Scientist: The target is an addiction module HigA family antidote from Halomonas, possibly just one domain of it.

Target sequence: MIHTNRKPSTIGEILTHEFLEPLDFSQIQLAEKMDVPPQLVNEICRGRRAVTEDIAIMLGRVFGNTPQFWLNLQQMSDLWEATHDAKR

Starting nanobody, numbered sequentially along the chain: QVQLVESGGGLVQAGGSLRLSCAASGSSVRGAIMGWYRQAPGKQRELVATIYADDSTIYADSVKGRFTISRDNAKNTVYLQMNSLKPEDTAVYYCRHFINVRGGLVSYWGQGTQVTVSS

Colleague: Every structure and every effect on binding here is a prediction, presumably a sensible estimate but never a measurement.

Scientist: The first step puts aspartate in place of the binder's Gly104, in CDR3. What happens?

Colleague: The variant is a poorer predicted binder. Neither it nor the starting design settles into a reliable position on the target, so contacts can't explain the difference. The starting design remains the parent, the best so far, on which the next substitution is made.

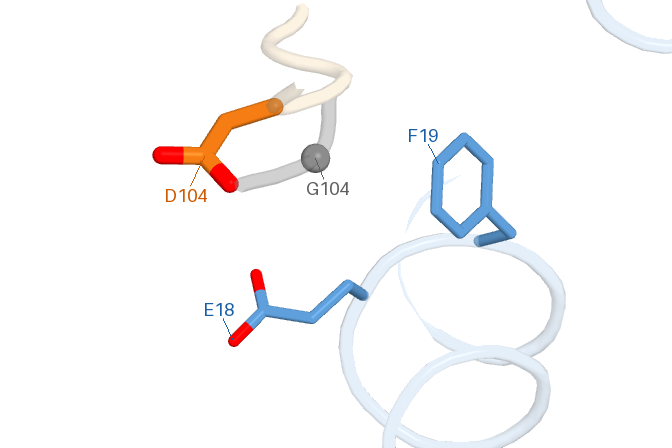
Aspartate in place of Gly104 with target Glu18 and Phe19; close-ups show the old side chain in gray, the new in orange and target residues in blue. Dashes in these pictures mark polar contacts in a single prediction; the description keeps to bonds found in a majority of the models.

Scientist: What about arginine in place of Tyr52, in CDR2?

Colleague: That also gives a poorer predicted binder. A long, positively charged side chain replaces an aromatic one, but the placement on the target is still uncertain, leaving no contacts to interpret. Tyr52 stays.

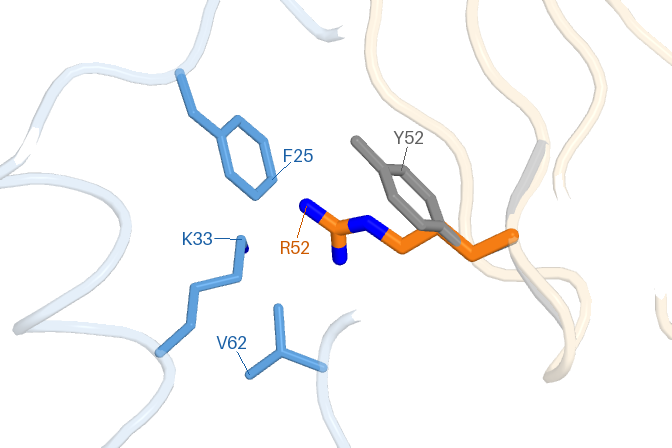
Arginine in place of Tyr52 with target Phe25, Lys33 and Val62, the old binder superimposed on the new pose.

Scientist: And phenylalanine in place of Tyr52?

Colleague: This is a far better predicted binder, and it becomes the parent. The nanobody now takes up a definite position, with Phe52 resting against the target's Phe25, Lys33 and Val62. The only chemical change is the loss of a hydroxyl. I infer that this largely nonpolar patch suits a plain ring, whereas a hydroxyl would have to give up water without finding a good partner.

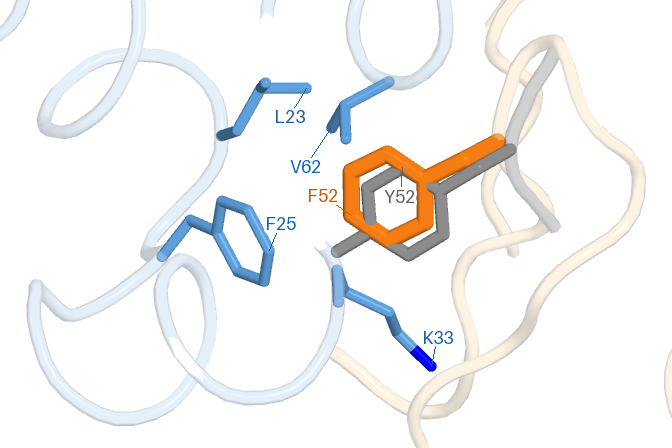
Phenylalanine in place of Tyr52, with target Leu23, Phe25, Lys33 and Val62.

Scientist: Next come serine in place of Asp54, in CDR2, and lysine in place of Arg102, in CDR3.

Colleague: Together they make a better predicted binder, and both carry forward. Asp54 only grazes the target's Arg61, while Ser54 forms a backbone-to-backbone hydrogen bond with it. Lys102 brushes target Phe69 just as arginine does. Elsewhere, the binder's framework Leu47 meets target Asp24 and its Ile58 meets target Gln29, while Phe52 leaves Lys33. CDR2 may be seated better, though this step alone can't separate the two substitutions.

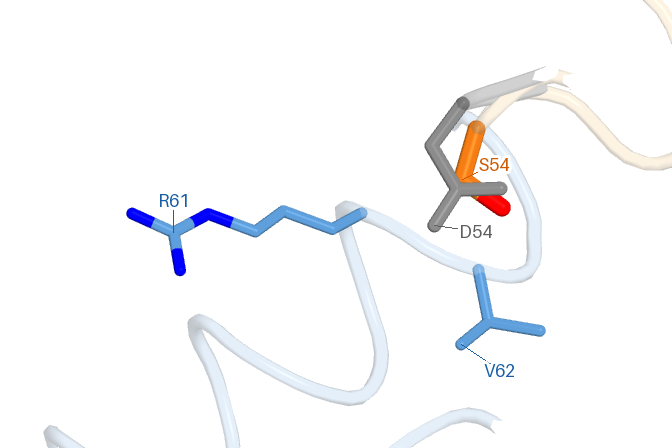
Serine in place of Asp54, with target Arg61 and Val62.

Scientist: How about glycine in place of Ser54 with asparagine in place of Ser56, both in CDR2?

Colleague: The result is a much poorer predicted binder, so both serines stay. Gly54 keeps the backbone bond to target Arg61, and Asn56 lies against target Lys33 as serine does, so the contacts don't account for it. Glycine might loosen the loop, or asparagine might fit less well.

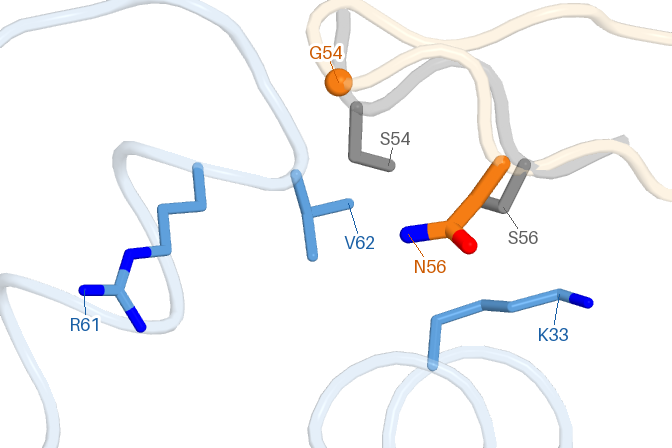
Glycine in place of Ser54 and asparagine in place of Ser56, with target Lys33, Arg61 and Val62.

Scientist: What does tyrosine in place of Lys102 do?

Colleague: It is about as good a predicted binder as the parent, which keeps its lysine. Lys102 has only a glancing contact with target Phe69, and tyrosine has no consistent contact at all. Exchanging a charge for a ring with so little effect suggests that this position lies outside the working interface.

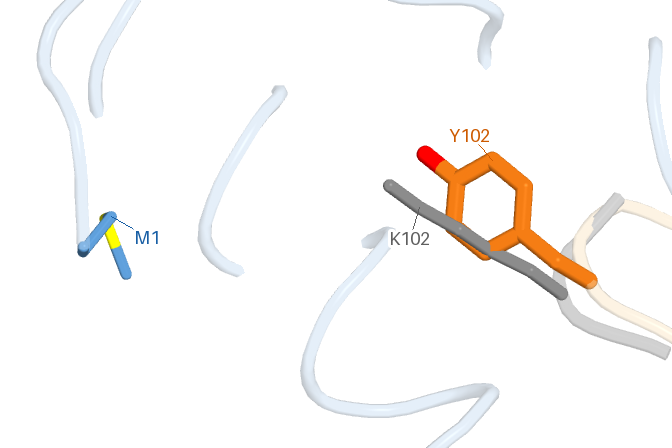
Tyrosine in place of Lys102, with target Met1.

Scientist: And going back to arginine in place of Lys102?

Colleague: Predicted binding is essentially unchanged, and Lys102 stays. Arginine skims target Phe69 in the same way, and the binder's Ile58 loses its contact with target Gln29 at no evident cost. Since arginine and lysine perform alike, the earlier gain from the pair probably comes from serine in place of Asp54.

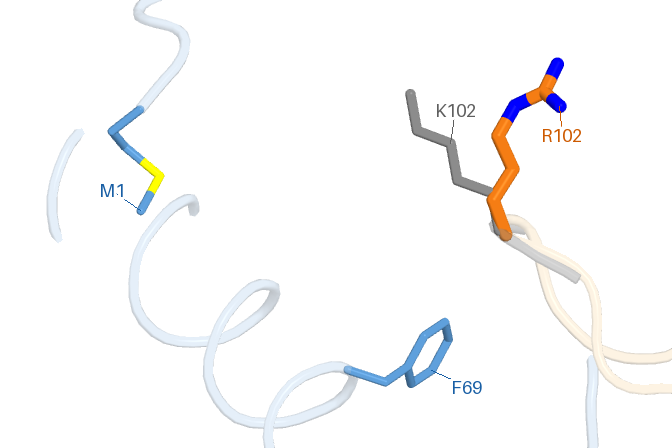
Arginine in place of Lys102, with target Met1 and Phe69.

Scientist: Now tryptophan in place of Phe52, together with leucine in place of Ser54.

Colleague: That pair yields a far poorer predicted binder and is dropped. Trp52 reaches beyond target Phe25 and Val62 to Leu23, Lys33 and Phe63. But Leu54 merely leans on target Arg61 without the backbone bond, and the binder's Ala53 loses its own backbone bond to target Val62. Binder Leu47 leaves target Asp24, and Ser56 trades packing on Lys33 for a hydrogen bond to it. The added bulk of either substitution may push CDR2 out of alignment.

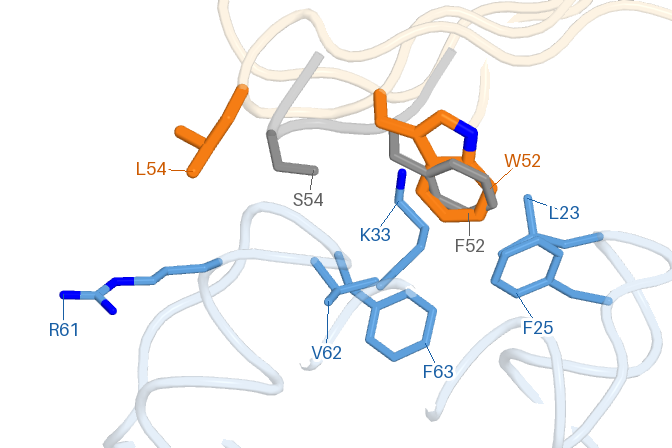
Tryptophan in place of Phe52 and leucine in place of Ser54, with target Leu23, Phe25, Lys33, Arg61, Val62 and Phe63.

Scientist: What about valine in place of Ile33, in CDR1, and phenylalanine in place of Leu105, in CDR3?

Colleague: A much poorer predicted binder comes out, and the parent stands. Val33 touches target Leu23 and Phe63, as isoleucine does. Phe105 keeps leucine's contacts with target Phe19 and Leu23 and adds Phe63. Nothing visible is lost, so the cause is unclear. This hydrophobic cluster may be sensitive to shape, with valine leaving a gap or the ring crowding it.

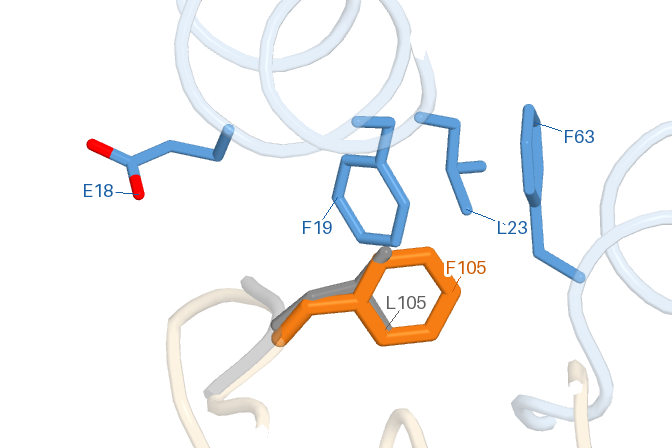
Phenylalanine in place of Leu105, with target Glu18, Phe19, Leu23 and Phe63.

Scientist: Suppose the only substitution is tyrosine in place of Ser56.

Colleague: Then the design is a far poorer predicted binder, and serine stays. Tyr56 adds target Phe25 to the existing Lys33 contact, and binder Phe98 picks up target Pro22. However, the backbone hydrogen bonds from binder Ala53, Ser54 and Thr57 to target Val62, Arg61 and Lys33, respectively, all disappear. The large ring seems to wedge CDR2 away, and the extra packing doesn't compensate.

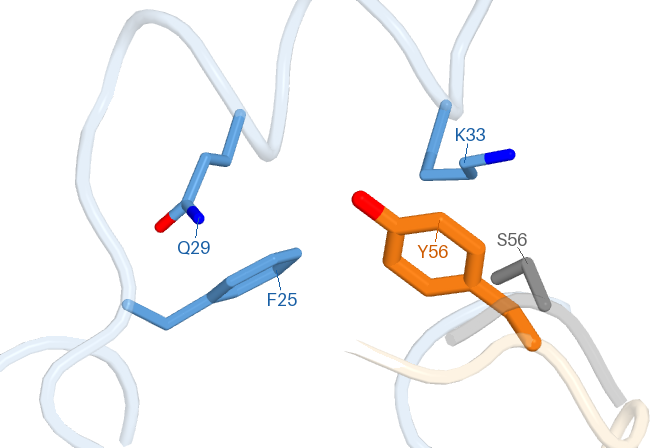
Tyrosine in place of Ser56, with target Phe25, Gln29 and Lys33.

Scientist: Next is asparagine in place of Ser54, plus phenylalanine in place of Gly103, in CDR3.

Colleague: This one is a better predicted binder and takes over as parent. Asn54 preserves the backbone bond to target Arg61 and also packs against that residue. Phe103 skims target Ile14 and Glu18, as glycine does, and just reaches Phe69. Adding packing while keeping the bond is a plausible explanation, but either substitution could contribute.

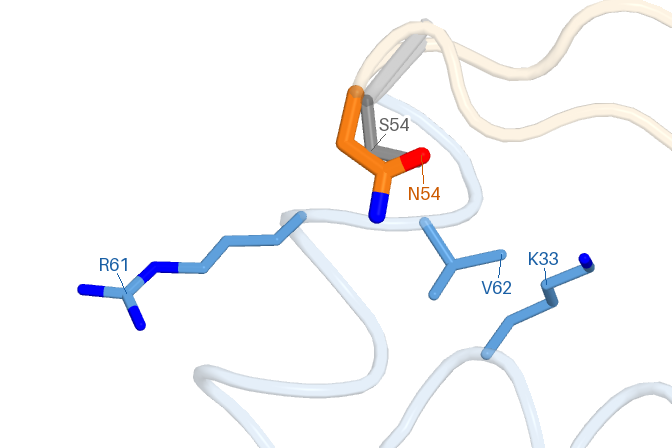
Asparagine in place of Ser54, with target Lys33, Arg61 and Val62.

Scientist: How does methionine in place of Phe52 fare with histidine in place of Phe103?

Colleague: It is a much poorer predicted binder, so both phenylalanines remain. Met52 still meets target Phe25 and Val62 and adds Phe63, while His103 loses the faint touch on Phe69. Binder Ile58 even gains target Lys33, and Leu105 forms a backbone bond with target Glu18. Those contacts don't explain the drop. Flexible methionine may fill the patch less well than a rigid ring, though histidine could share the blame.

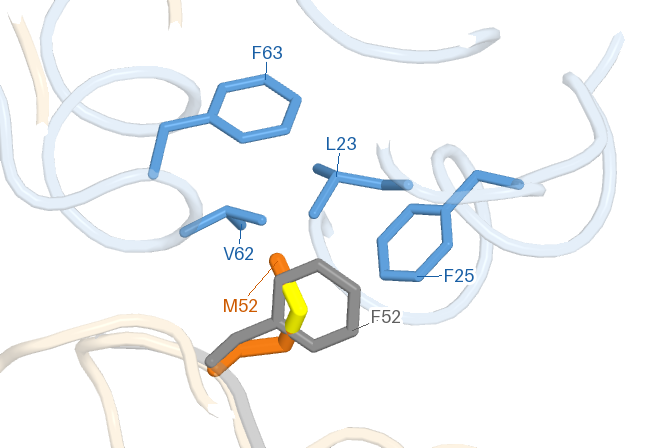
Methionine in place of Phe52, with target Leu23, Phe25, Val62 and Phe63.

Scientist: And leucine in place of Asn54 with isoleucine in place of Ser56?

Colleague: They give a poorer predicted binder, and neither is kept. Leu54 packs against target Arg61 but again lacks the backbone bond. Ile56 touches target Val62 as well as Lys33, binder Phe52 gains target Phe63, and Ile58 loses Gln29. More hydrophobic contact apparently doesn't make up for the disturbed backbone pairing.

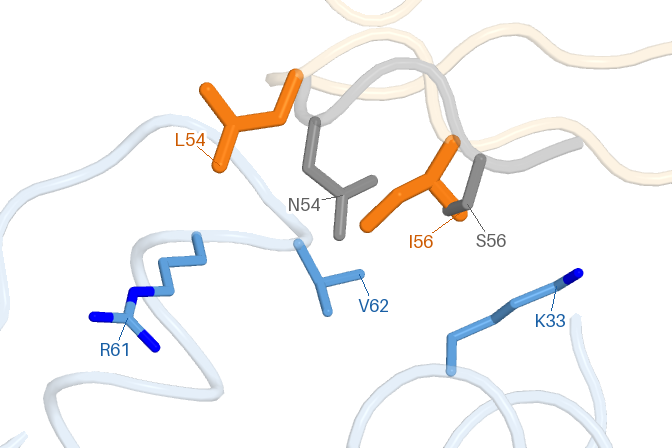
Leucine in place of Asn54 and isoleucine in place of Ser56, with target Lys33, Arg61 and Val62.

Scientist: What if glutamine in place of Phe52 accompanies leucine in place of Asn54?

Colleague: The design is a far poorer predicted binder, and the parent is retained. The parent's contacts with target Phe25, Val62 and Arg61 give way to a complex with no reliable arrangement. Other variants with Leu54 still find a definite position, so I suspect the polar amide at 52, although it isn't tested alone.

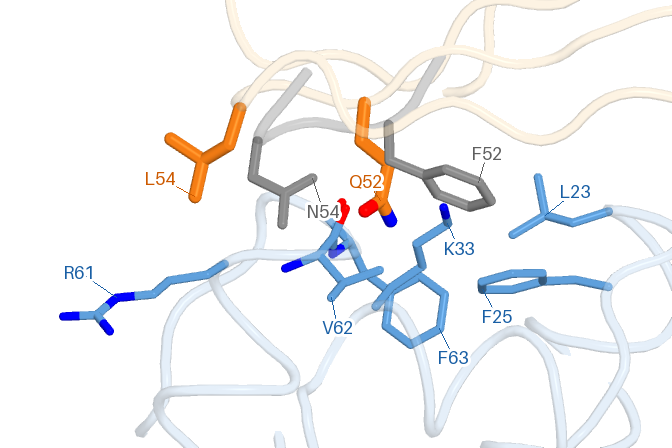
Glutamine in place of Phe52 and leucine in place of Asn54, superimposed on the parent's pose, with target Leu23, Phe25, Lys33, Arg61, Val62 and Phe63.

Scientist: How about leucine in place of Phe103?

Colleague: As a predicted binder it is on a par with the parent, so Phe103 stays. Leucine grazes only target Glu18, giving up the light contacts with Ile14 and Phe69. The ring itself appears dispensable. That hints that Asn54 matters more in the earlier gain, but doesn't rule out a benefit from simply replacing Gly103.

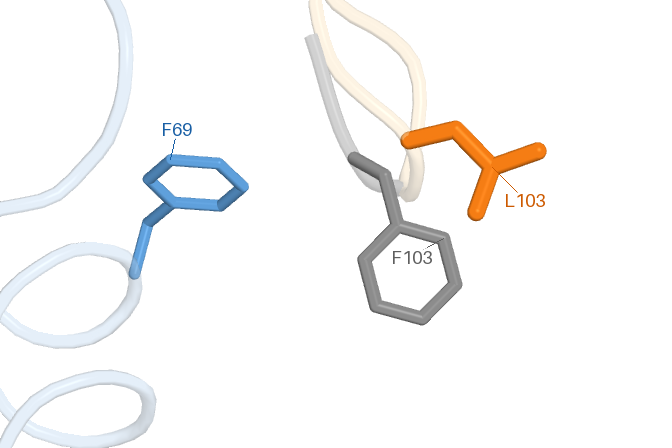
Leucine in place of Phe103, with target Phe69.

Scientist: Then serine in place of Ala53, in CDR2, and serine in place of Asn54?

Colleague: That makes a much poorer predicted binder, and both are discarded. The backbone bonds to target Val62 and Arg61 vanish. Ser53 only brushes the target from Arg61 to Gly64, and Ser54 only brushes Arg61 and Val62. Since Ser54 forms its bond in earlier designs with Ala53, the new hydroxyl at 53 is the likelier disruption.

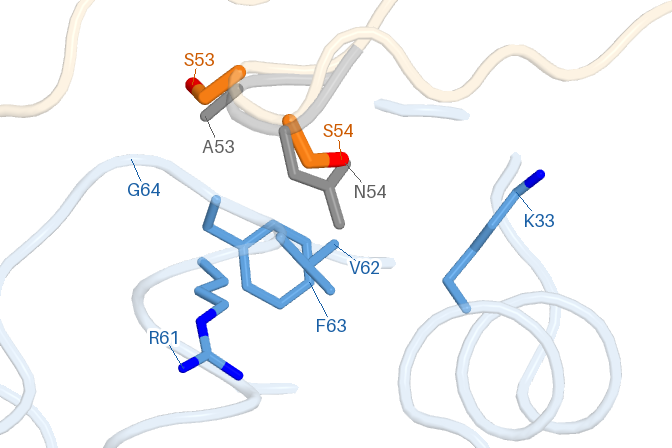
Serine in place of both Ala53 and Asn54, with target Lys33, Arg61, Val62, Phe63 and Gly64.

Scientist: And tyrosine in place of Thr50, in CDR2, along with tyrosine in place of Phe52?

Colleague: This is a far poorer predicted binder, so the parent holds. In the parent, Thr50 lightly touches target Leu23 and Phe52 sits against Phe25 and Val62, but the variant has no dependable placement. That echoes the starting design with its Tyr52, although the bulk at 50 may also interfere.

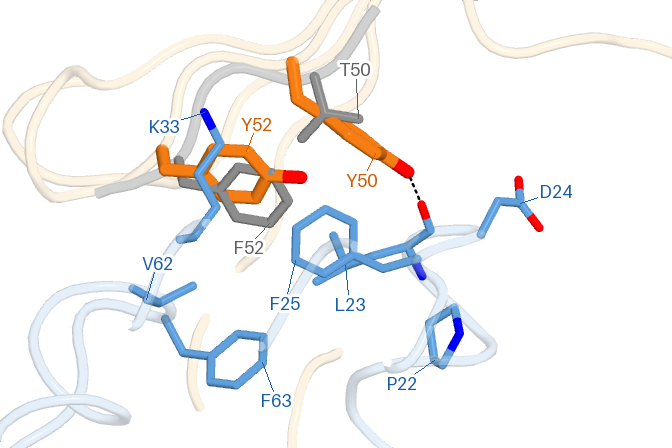
Tyrosine in place of both Thr50 and Phe52, with target Pro22, Leu23, Asp24, Phe25, Lys33, Val62 and Phe63.

Scientist: Which design is best overall?

Colleague: The current parent, a far better predicted binder than the start, with a confidently modelled interface. It has phenylalanine in place of Tyr52, asparagine in place of Asp54, lysine in place of Arg102 and phenylalanine in place of Gly103.

Final sequence: QVQLVESGGGLVQAGGSLRLSCAASGSSVRGAIMGWYRQAPGKQRELVATIFANDSTIYADSVKGRFTISRDNAKNTVYLQMNSLKPEDTAVYYCRHFINVKFGLVSYWGQGTQVTVSS

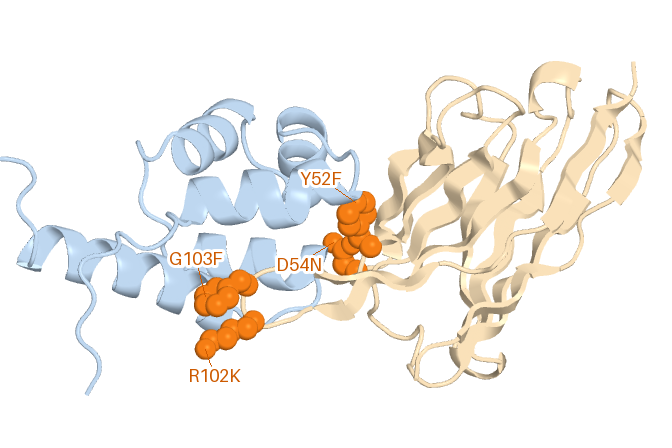
The whole final complex, with the target in pale blue, the binder in pale orange and the side chains that differ from the start as orange spheres.

Scientist: So what does this target want from a binder?

Colleague: The predictions favor closely fitted nonpolar side chains on the patch formed by target Phe19, Leu23, Phe25, Val62 and Phe63. Phenylalanine at binder position 52 is the clearest preference, with Ile33, Phe98 and Leu105 covering the rest.

They also favor an undisturbed CDR2 backbone, with Ala53, Asn54 and Thr57 hydrogen bonded to target Val62, Arg61 and Lys33. That goes with alanine at 53, asparagine or serine at 54, and a small serine at 56. Binder Arg96 hydrogen bonds to the backbone of target Pro22, and Asn100 to Asn65 and the backbone of Phe63, while Leu47 packs against Asp24 and Ile58 against Phe25 and Gln29. Those four binder positions are never varied, so their preferences are unknown.

Position 102 appears tolerant, and 103 accepts leucine or phenylalanine. The predictions argue against polar or charged groups at 52, and against bulk at 54 or 56 that gains packing at the expense of backbone hydrogen bonds.